# Side-chain swaps in a minibinder against an archaeal EVE domain

The target was an EVE domain-containing protein, or possibly one domain of it, from a Candidatus Bathyarchaeota archaeon.

Target sequence: MLINETPGYILRISHDDWVQQIFELNKYYSGILRHWRIGTPILLAKKTEVGDSFLGYGITDKVEMLWEMTPEEEHYCKENSWRCAITFKPLIRFQKPLPIKETFLVSDKRKGSFLHGAMLTEDQVDTILEQAEAQET

Starting minibinder, 82 residues: QKKKKKNLFFFDFDFDQDFDDDHELLMFLYLIFTTFIEEFVSSLNLSDEEKEFVLTDLQPQLKKIFQKIYEKLDDEEEKELQ

Predicted structure:
Amino acid sequence: MLINETPGYILRISHDDWVQQIFELNKYYSGILRHWRIGTPILLAKKTEVGDSFLGYGITDKVEMLWEMTPEEEHYCKENSWRCAITFKPLIRFQKPLPIKETFLVSDKRKGSFLHGAMLTEDQVDTILEQAEAQET
Amino acid sequence: QKKKKKNLFFFDFDFDQDFDDDHELLMFLYLIFTTFIEEFVSSLNLSDEEKEFVLTDLQPQLKKIFQKIYEKLDDEEEKELQ
Repeated sequence: MLINETPGYILRISHDDWVQQIFELNKYYSGILRHWRIGTPILLAKKTEVGDSFLGYGITDKVEMLWEMTPEEEHYCKENSWRCAITFKPLIRFQKPLPIKETFLVSDKRKGSFLHGAMLTEDQVDTILEQAEAQET
Repeated sequence: QKKKKKNLFFFDFDFDQDFDDDHELLMFLYLIFTTFIEEFVSSLNLSDEEKEFVLTDLQPQLKKIFQKIYEKLDDEEEKELQ
């Protein structure tokens, strides 16, 4: 089957400390062993006080493999079971987290950790981004 | 950046895993080779100097080899799209 759509993905953030680092550096270390394509939209999700929520999104600009990293960065990744580093251009943080339960994903069978690495169609990504933009008014 | 408890012993890798393309296979093989080198060297009766040689001299050469292979995979994929 030929597919012309550019898929997007959800990637989760586990710790509060990493949220600030990710949005300051525009960089996410992925534990998923996947060939990330340049130009791919990534929605970043985290459990928050209002429930599991999207914090923002980014467009992949550069992907570094473990062998491309310094020994120190590679060691850091291996300690955390991360497989590569994704640099975004841009990386946009929403003014308010968008609870996933308020999106069409509320009825999706994939919940919590099953959303990590989940593929979204181009239309699904657009819908979530439009909803996030709307709540900022 | 989702954290998972680390256990990098060689036989814990899932060799039945299906990969979407050769790029993902190469990423997996790098983990196997670096884990194997670390565990193999650790299991040998080597001096500290000999172990340091592996970590500082041989591993950068492995990185160069994997990078060259990865770039070749990119080149072949590009040819197939033309």

The target's site comprised a loop bearing Leu33, Arg34, His35 and Arg37, an exposed stretch from Met65 to Met69 that included Trp67, and the charged Glu74, Lys78 and Arg83. The binder's second and third helices lay across it, while its N-terminus reached a patch around the target's Trp18, Tyr28 and Trp82. All structures and binding effects here came from calculation, not experiment.

Each variant carried several binder swaps and was compared with the parent sequence, the best design up to that point.

## Helix 2 and its neighbours

The first variant was K6L+L8K+L31F+D74Q. Lys6 had touched the target's Glu79, Leu31 its Leu66 and Arg83, and Asp74 had grazed its His35; Leu8 had no steady contact. The predicted effect was strongly negative, and no reliable binding arrangement emerged. A phenyl ring may have crowded position 31, though the other swaps could have been responsible.

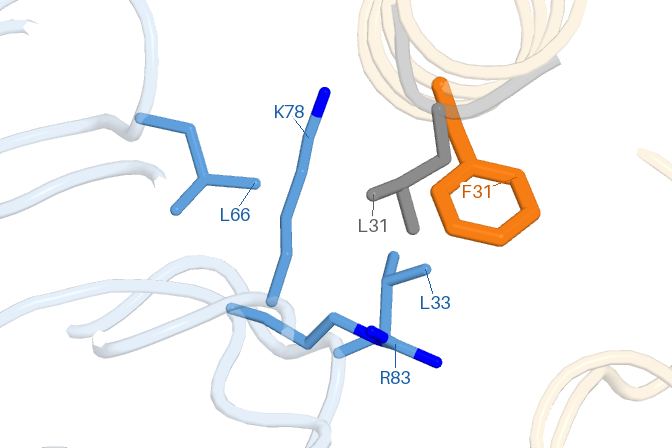
L31F overlaid on the parent's pose near the target's Leu66 and Arg83, with the old side chain gray, the new one orange and target residues blue. Only one of the repeated predictions is pictured each time, with dashes for its possible hydrogen bonds; the text goes by what most predictions agree on, which may be fewer bonds.

In Q1I+L31E+Q67M+E77Q, Leu31 changed along with Gln1, which had been hydrogen-bonded into the target's Trp18 patch. Gln67 had hydrogen-bonded to the target's Trp67, and Glu77 had formed a salt bridge with its Arg37. The modelled interaction got weaker. Ile1 left the patch, Met67 kept only packing, and Gln77 reduced the salt bridge to a hydrogen bond. Glu31 paired with the target's Arg83, apparently too little compensation.

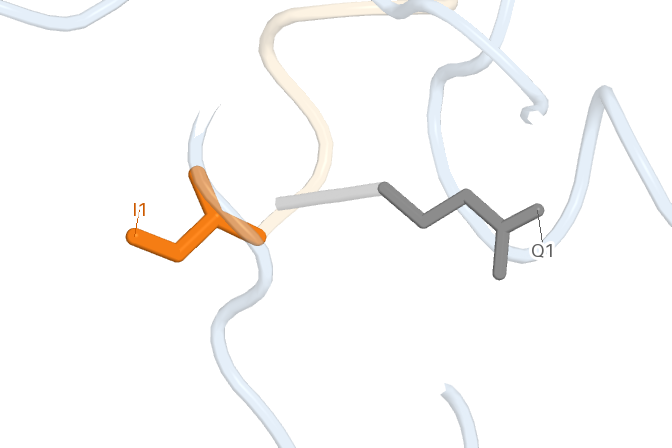
Q1I, with the old binder overlaid on the new pose and no target residue in range.

H23E+L26F+Q67L replaced His23, which had rested on the target's His35, and Leu26 and Gln67, both against its Trp67. This was predicted to destabilize the complex greatly, leaving its geometry uncertain. Added bulk and a lost hydrogen bond beside the indole ring were plausible causes.

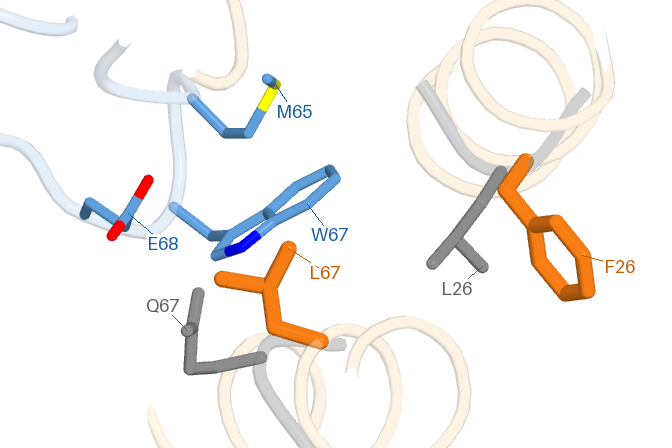
Q67L and L26F overlaid on the parent's pose beside the target's Met65, Trp67 and Glu68.

M27L+Y30F+L31M altered the middle of helix 2. Besides Leu31, it replaced Met27, which had packed against the target's Leu33, Met65 and Trp67, and Tyr30, which had touched its Leu66 and Trp67 and hydrogen-bonded to its Glu74. The variant was predicted to be highly deleterious and could not be placed with confidence. Phenylalanine lacks tyrosine's hydroxyl and leucine is branched where methionine is flexible, so even these conservative swaps may have spoiled the fit.

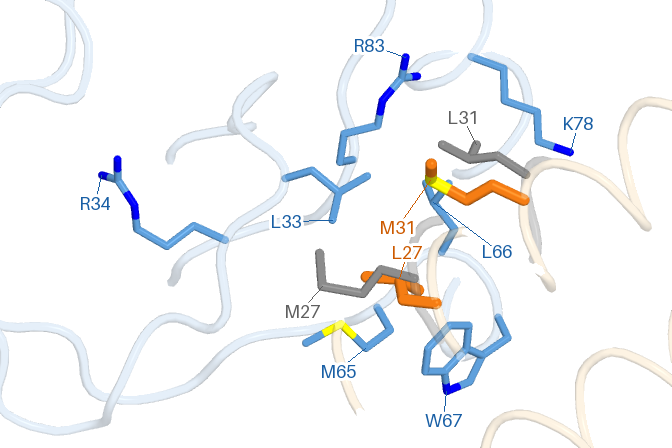
L31M and M27L overlaid on the parent's pose among the target's Leu33, Met65, Leu66, Trp67 and Arg83.

L8S+L31D+E77L changed the non-contacting Leu8, Leu31 beside the target's Leu66, and Glu77, the partner of its Arg37. The predicted effect was negative. Asp31 formed salt bridges with the target's Lys78 and Arg83 but left its Leu66, and Leu77 only brushed its His35. The new ion pairs apparently did not repay the lost packing and the lost bridge to Arg37.

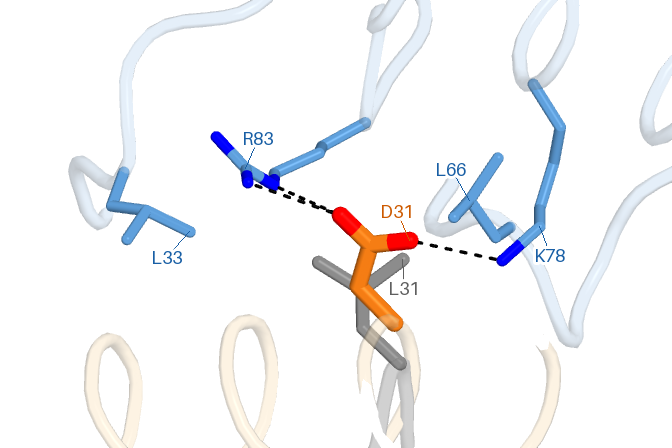
L31D with the target's Leu33, Leu66, Lys78 and Arg83.

## Around the target's His35

K2H+N7E+F13L+D21G came next. Lys2 had contacted the target's Trp82 and His116, and Asp21 had bonded to its His35 and Arg37; Asn7 and Phe13 had no steady partners. The variant was predicted to stabilize the complex and became the parent sequence. His2 added contacts with the target's Arg12 and Ser14. Gly21 touched nothing, but the binder's Tyr70 now packed against and hydrogen-bonded to the target's His35. Glycine may have freed the loop and let the helices settle, although no swap was tested alone.

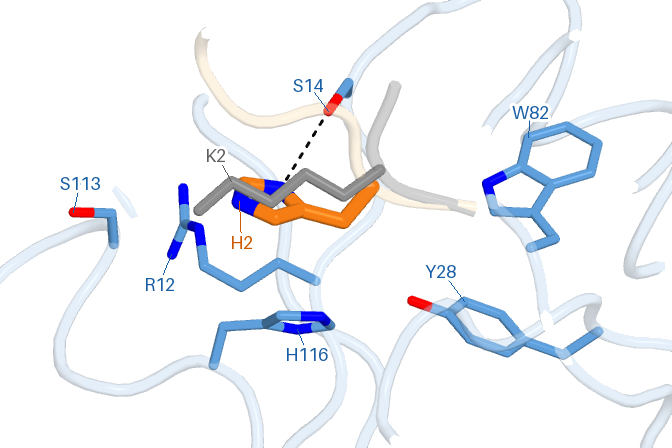
K2H with the target's Arg12, Ser14, Trp82 and His116.

In H23F+E71Q+D74L, His23 had lain against the target's His35, Asp74 had hardly reached it, and Glu71 had no steady contact. The modelled interaction got stronger, and these swaps were also carried forward. Phe23 packed against the target's Leu33 and His35, and Leu74 against the same histidine. The binder's Glu24 traded its loop contacts for a salt bridge with the target's Arg83. Nonpolar side chains probably covered this part of the loop at a lower cost in shed water.

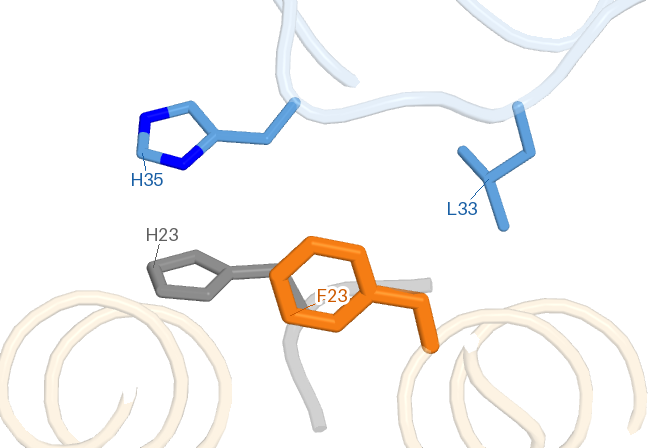
H23F against the target's Leu33 and His35.

## The Trp67 face and the rim

K5R+D12Q+F66M replaced Lys5 and Asp12, both off the interface, and Phe66, which had packed against the target's Trp67. It was predicted to be deleterious. Met66 still touched the tryptophan, but the binder's Lys63 lost its hydrogen bond to the target's Met69 backbone. A flexible chain perhaps supported the indole less well than a ring.

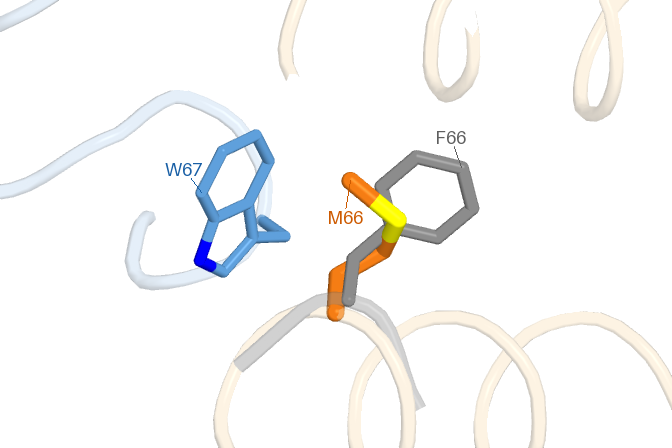
F66M beside the target's Trp67.

Q1R+L26F+M27Q changed Gln1 in the target's Trp18 patch, Leu26 against its Trp67, and Met27, which had spanned its Leu33, Met65, Leu66, Trp67 and Arg83. The modelled interaction got much weaker. The binder shifted, Arg1 and His2 lost contacts, and Phe26 stayed on the tryptophan. Gln27 reached only the target's Leu33 and Met65, suggesting that an amide suited this largely nonpolar spot poorly.

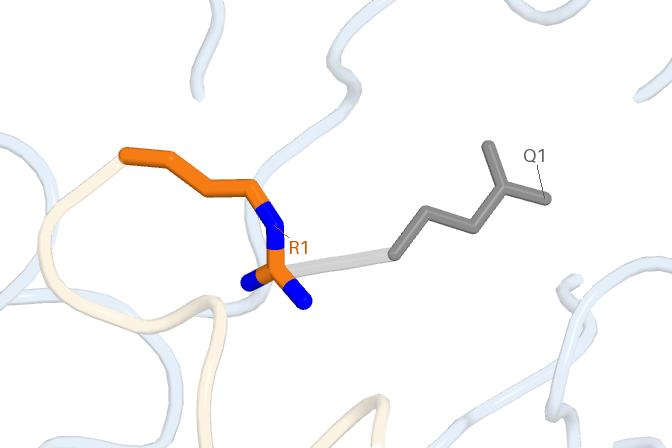
Q1R, with the old binder overlaid on the new pose and no target residue nearby.

For F9I+L31S+L81F, Phe9 had no steady partner, Leu31 had packed against the target's Leu66 and Lys78, and Leu81 had skimmed its Arg37. The swaps were predicted to destabilize the complex. Phe81 now lay against the arginine, but Ser31 lost contact with the target, and that missing packing may have outweighed the gain.

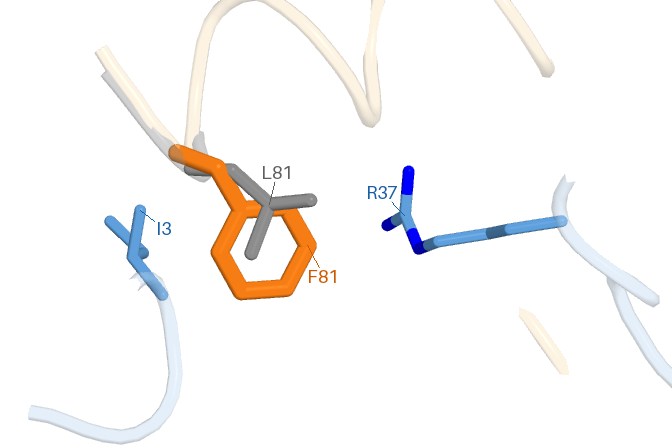
L81F with the target's Ile3 and Arg37.

Q1N+D12Q+T34D replaced Gln1 in the target's Trp18 patch, the non-contacting Asp12, and Thr34, which had hydrogen-bonded to its Lys78. The combination was predicted to be beneficial and became the parent sequence. Asp34 formed a salt bridge with that lysine, despite lying near the target's like-charged Glu74. The binder shifted: Asn1 and His2 gave up contacts, while Glu24 regained the target's Arg34 and the backbone of its His35. The ion pair and the reseating may both have helped. The N-terminal contacts appeared dispensable, so their loss alone did not explain the earlier Gln1 variants.

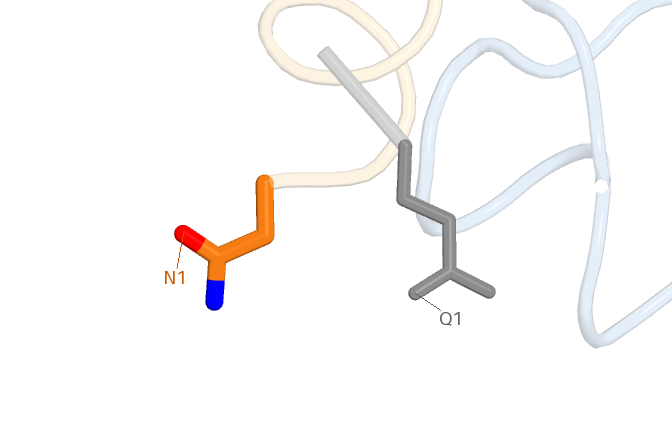
Q1N, with the old binder overlaid on the new pose and no target residue close by.

## The binder's loop and helix 3

D16N+Q17K+D20E+E24D changed three non-contacting loop residues and Glu24, which had packed against the target's Arg34 and His35 and hydrogen-bonded to the latter's backbone. The predicted effect was strongly negative, with no dependable model of the complex. Aspartate, one methylene shorter, may not have reached the backbone, or the binder's loop may have changed shape.

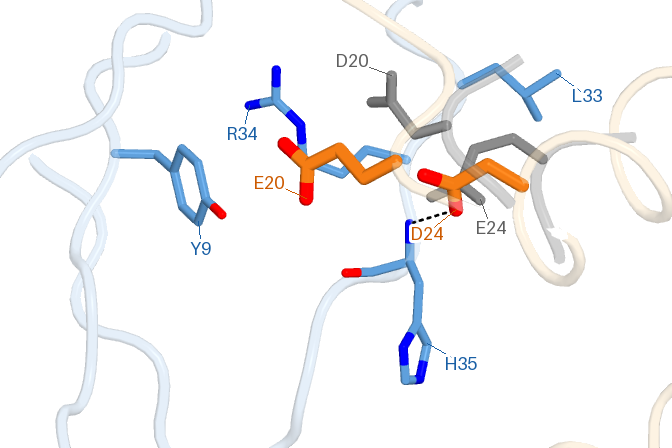
E24D and D20E near the target's Leu33, Arg34 and His35.

In F40Y+F66M+E78D, only Phe66 had steadily touched the target, at its Trp67. The variant was predicted to destabilize the complex severely, and its placement was unresolved. Losing the ring may again have mattered, but contacts did not explain why the penalty exceeded that of the earlier F66M variant.

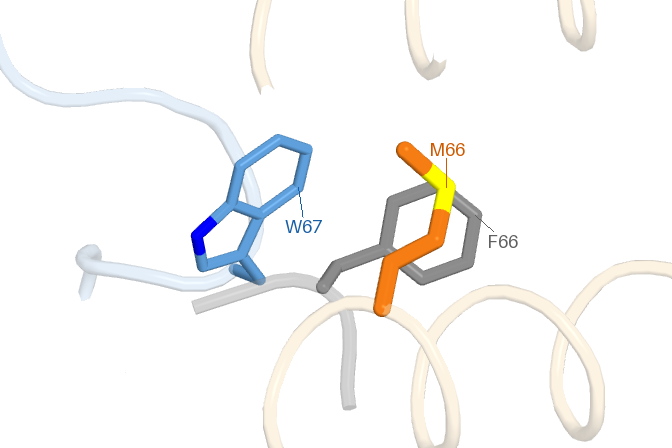
F66M next to the target's Trp67.

Q17I+F19I+K63I+E77L combined two loop positions lacking steady contacts with Lys63, which had touched the target's Trp67 and paired with its Glu74, and Glu77, which had bonded to its His35 and Arg37. The modelled interaction became far weaker, and no convincing arrangement was found. Nonpolar replacements could sustain neither salt bridge, a likely cause.

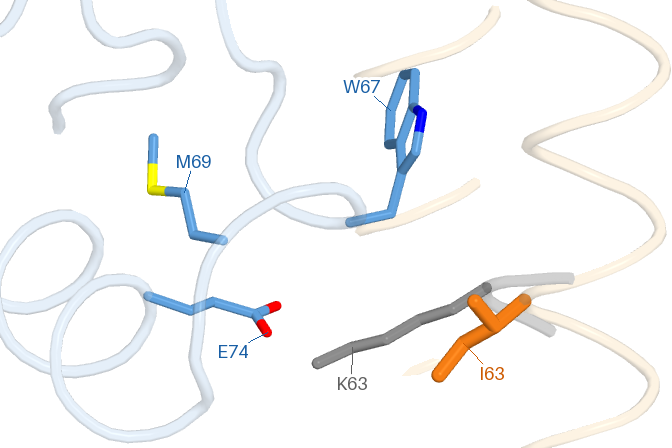
K63I with the target's Trp67, Met69 and Glu74.

M27V+K63F+Q67I+L81T touched both helices. Met27 had packed against the target's Leu33, Arg34 and Met65, Lys63 had paired with its Glu74, Gln67 had hydrogen-bonded to its Trp67 and Glu68, and Leu81 had rested on its Arg37. The set was predicted to be very deleterious, and the binder's position remained in doubt. Shorter reach at 27 and lost polar groups at 63 and 67 could all have contributed.

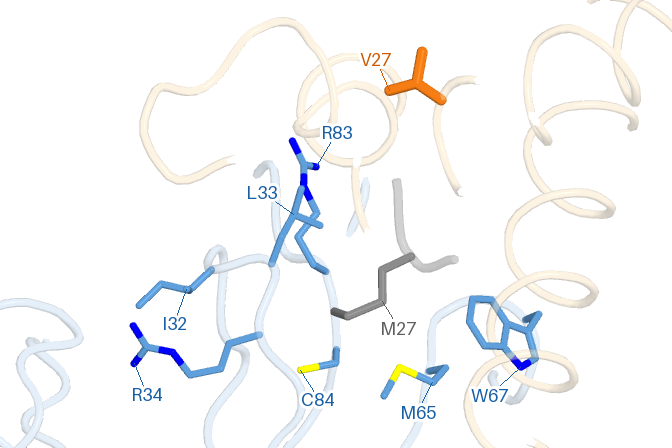
M27V overlaid on the parent's pose among the target's Leu33, Arg34, Met65 and Trp67.

L8K+F66M+L81E replaced the non-contacting Leu8, Phe66 on the target's Trp67 and Leu81 on its Arg37. The predicted effect was large and negative, again without a trustworthy placement. Glutamate might have paired with the arginine, but any such gain was apparently outweighed, perhaps by the missing ring at 66 or an effect of Lys8 on the binder's fold.

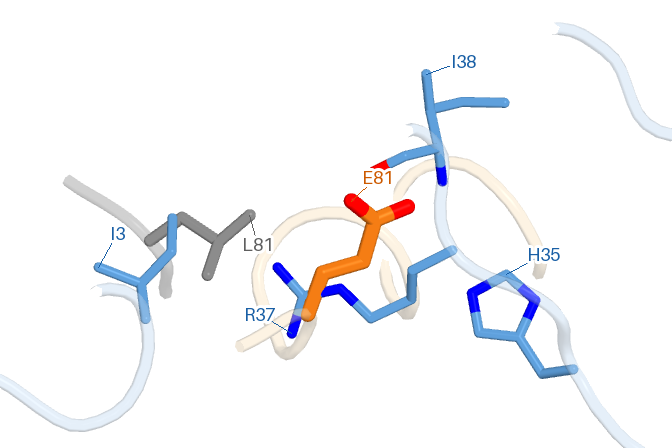
L81E overlaid on the parent's pose near the target's His35 and Arg37.

## The resulting interface

The best design combined K2H+N7E+F13L+D21G, H23F+E71Q+D74L and Q1N+D12Q+T34D. Its complex was modelled with confidence and predicted to be far more stable than the starting one.

Final sequence: NHKKKKELFFFQLDFDQDFDGDFELLMFLYLIFDTFIEEFVSSLNLSDEEKEFVLTDLQPQLKKIFQKIYQKLLDEEEKELQ

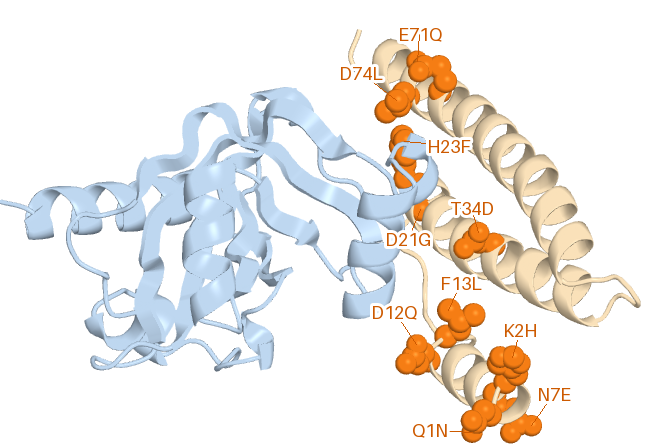
The final complex, with the target pale blue, the binder pale orange and side chains that differ from the start as orange spheres.

Because swaps came in groups, preferences at single positions remained inferences. The predictions favored enclosing the target's Trp67 with the binder's Leu26 and aromatic Tyr30, Phe66 and Tyr70, plus a hydrogen-bonding Gln67. On the target's Leu33–His35 loop, they favored Phe23, a full-length Glu24, a flexible nonpolar Met27 and Phe28. Leucine suited binder positions 31 and 81, against the target's Arg83 and Arg37.

At the rim, the predictions favored complementary charges: binder Asp34 with target Lys78, binder Lys63 with target Glu74, and binder Glu77 with target Arg37. The N-terminal contacts could be given up. The changes to avoid, as predicted, were methionine at 66, phenylalanine at 26, branched or polar residues at 27, any of the tested replacements for Leu31, and nonpolar residues at 63, 67 or 77.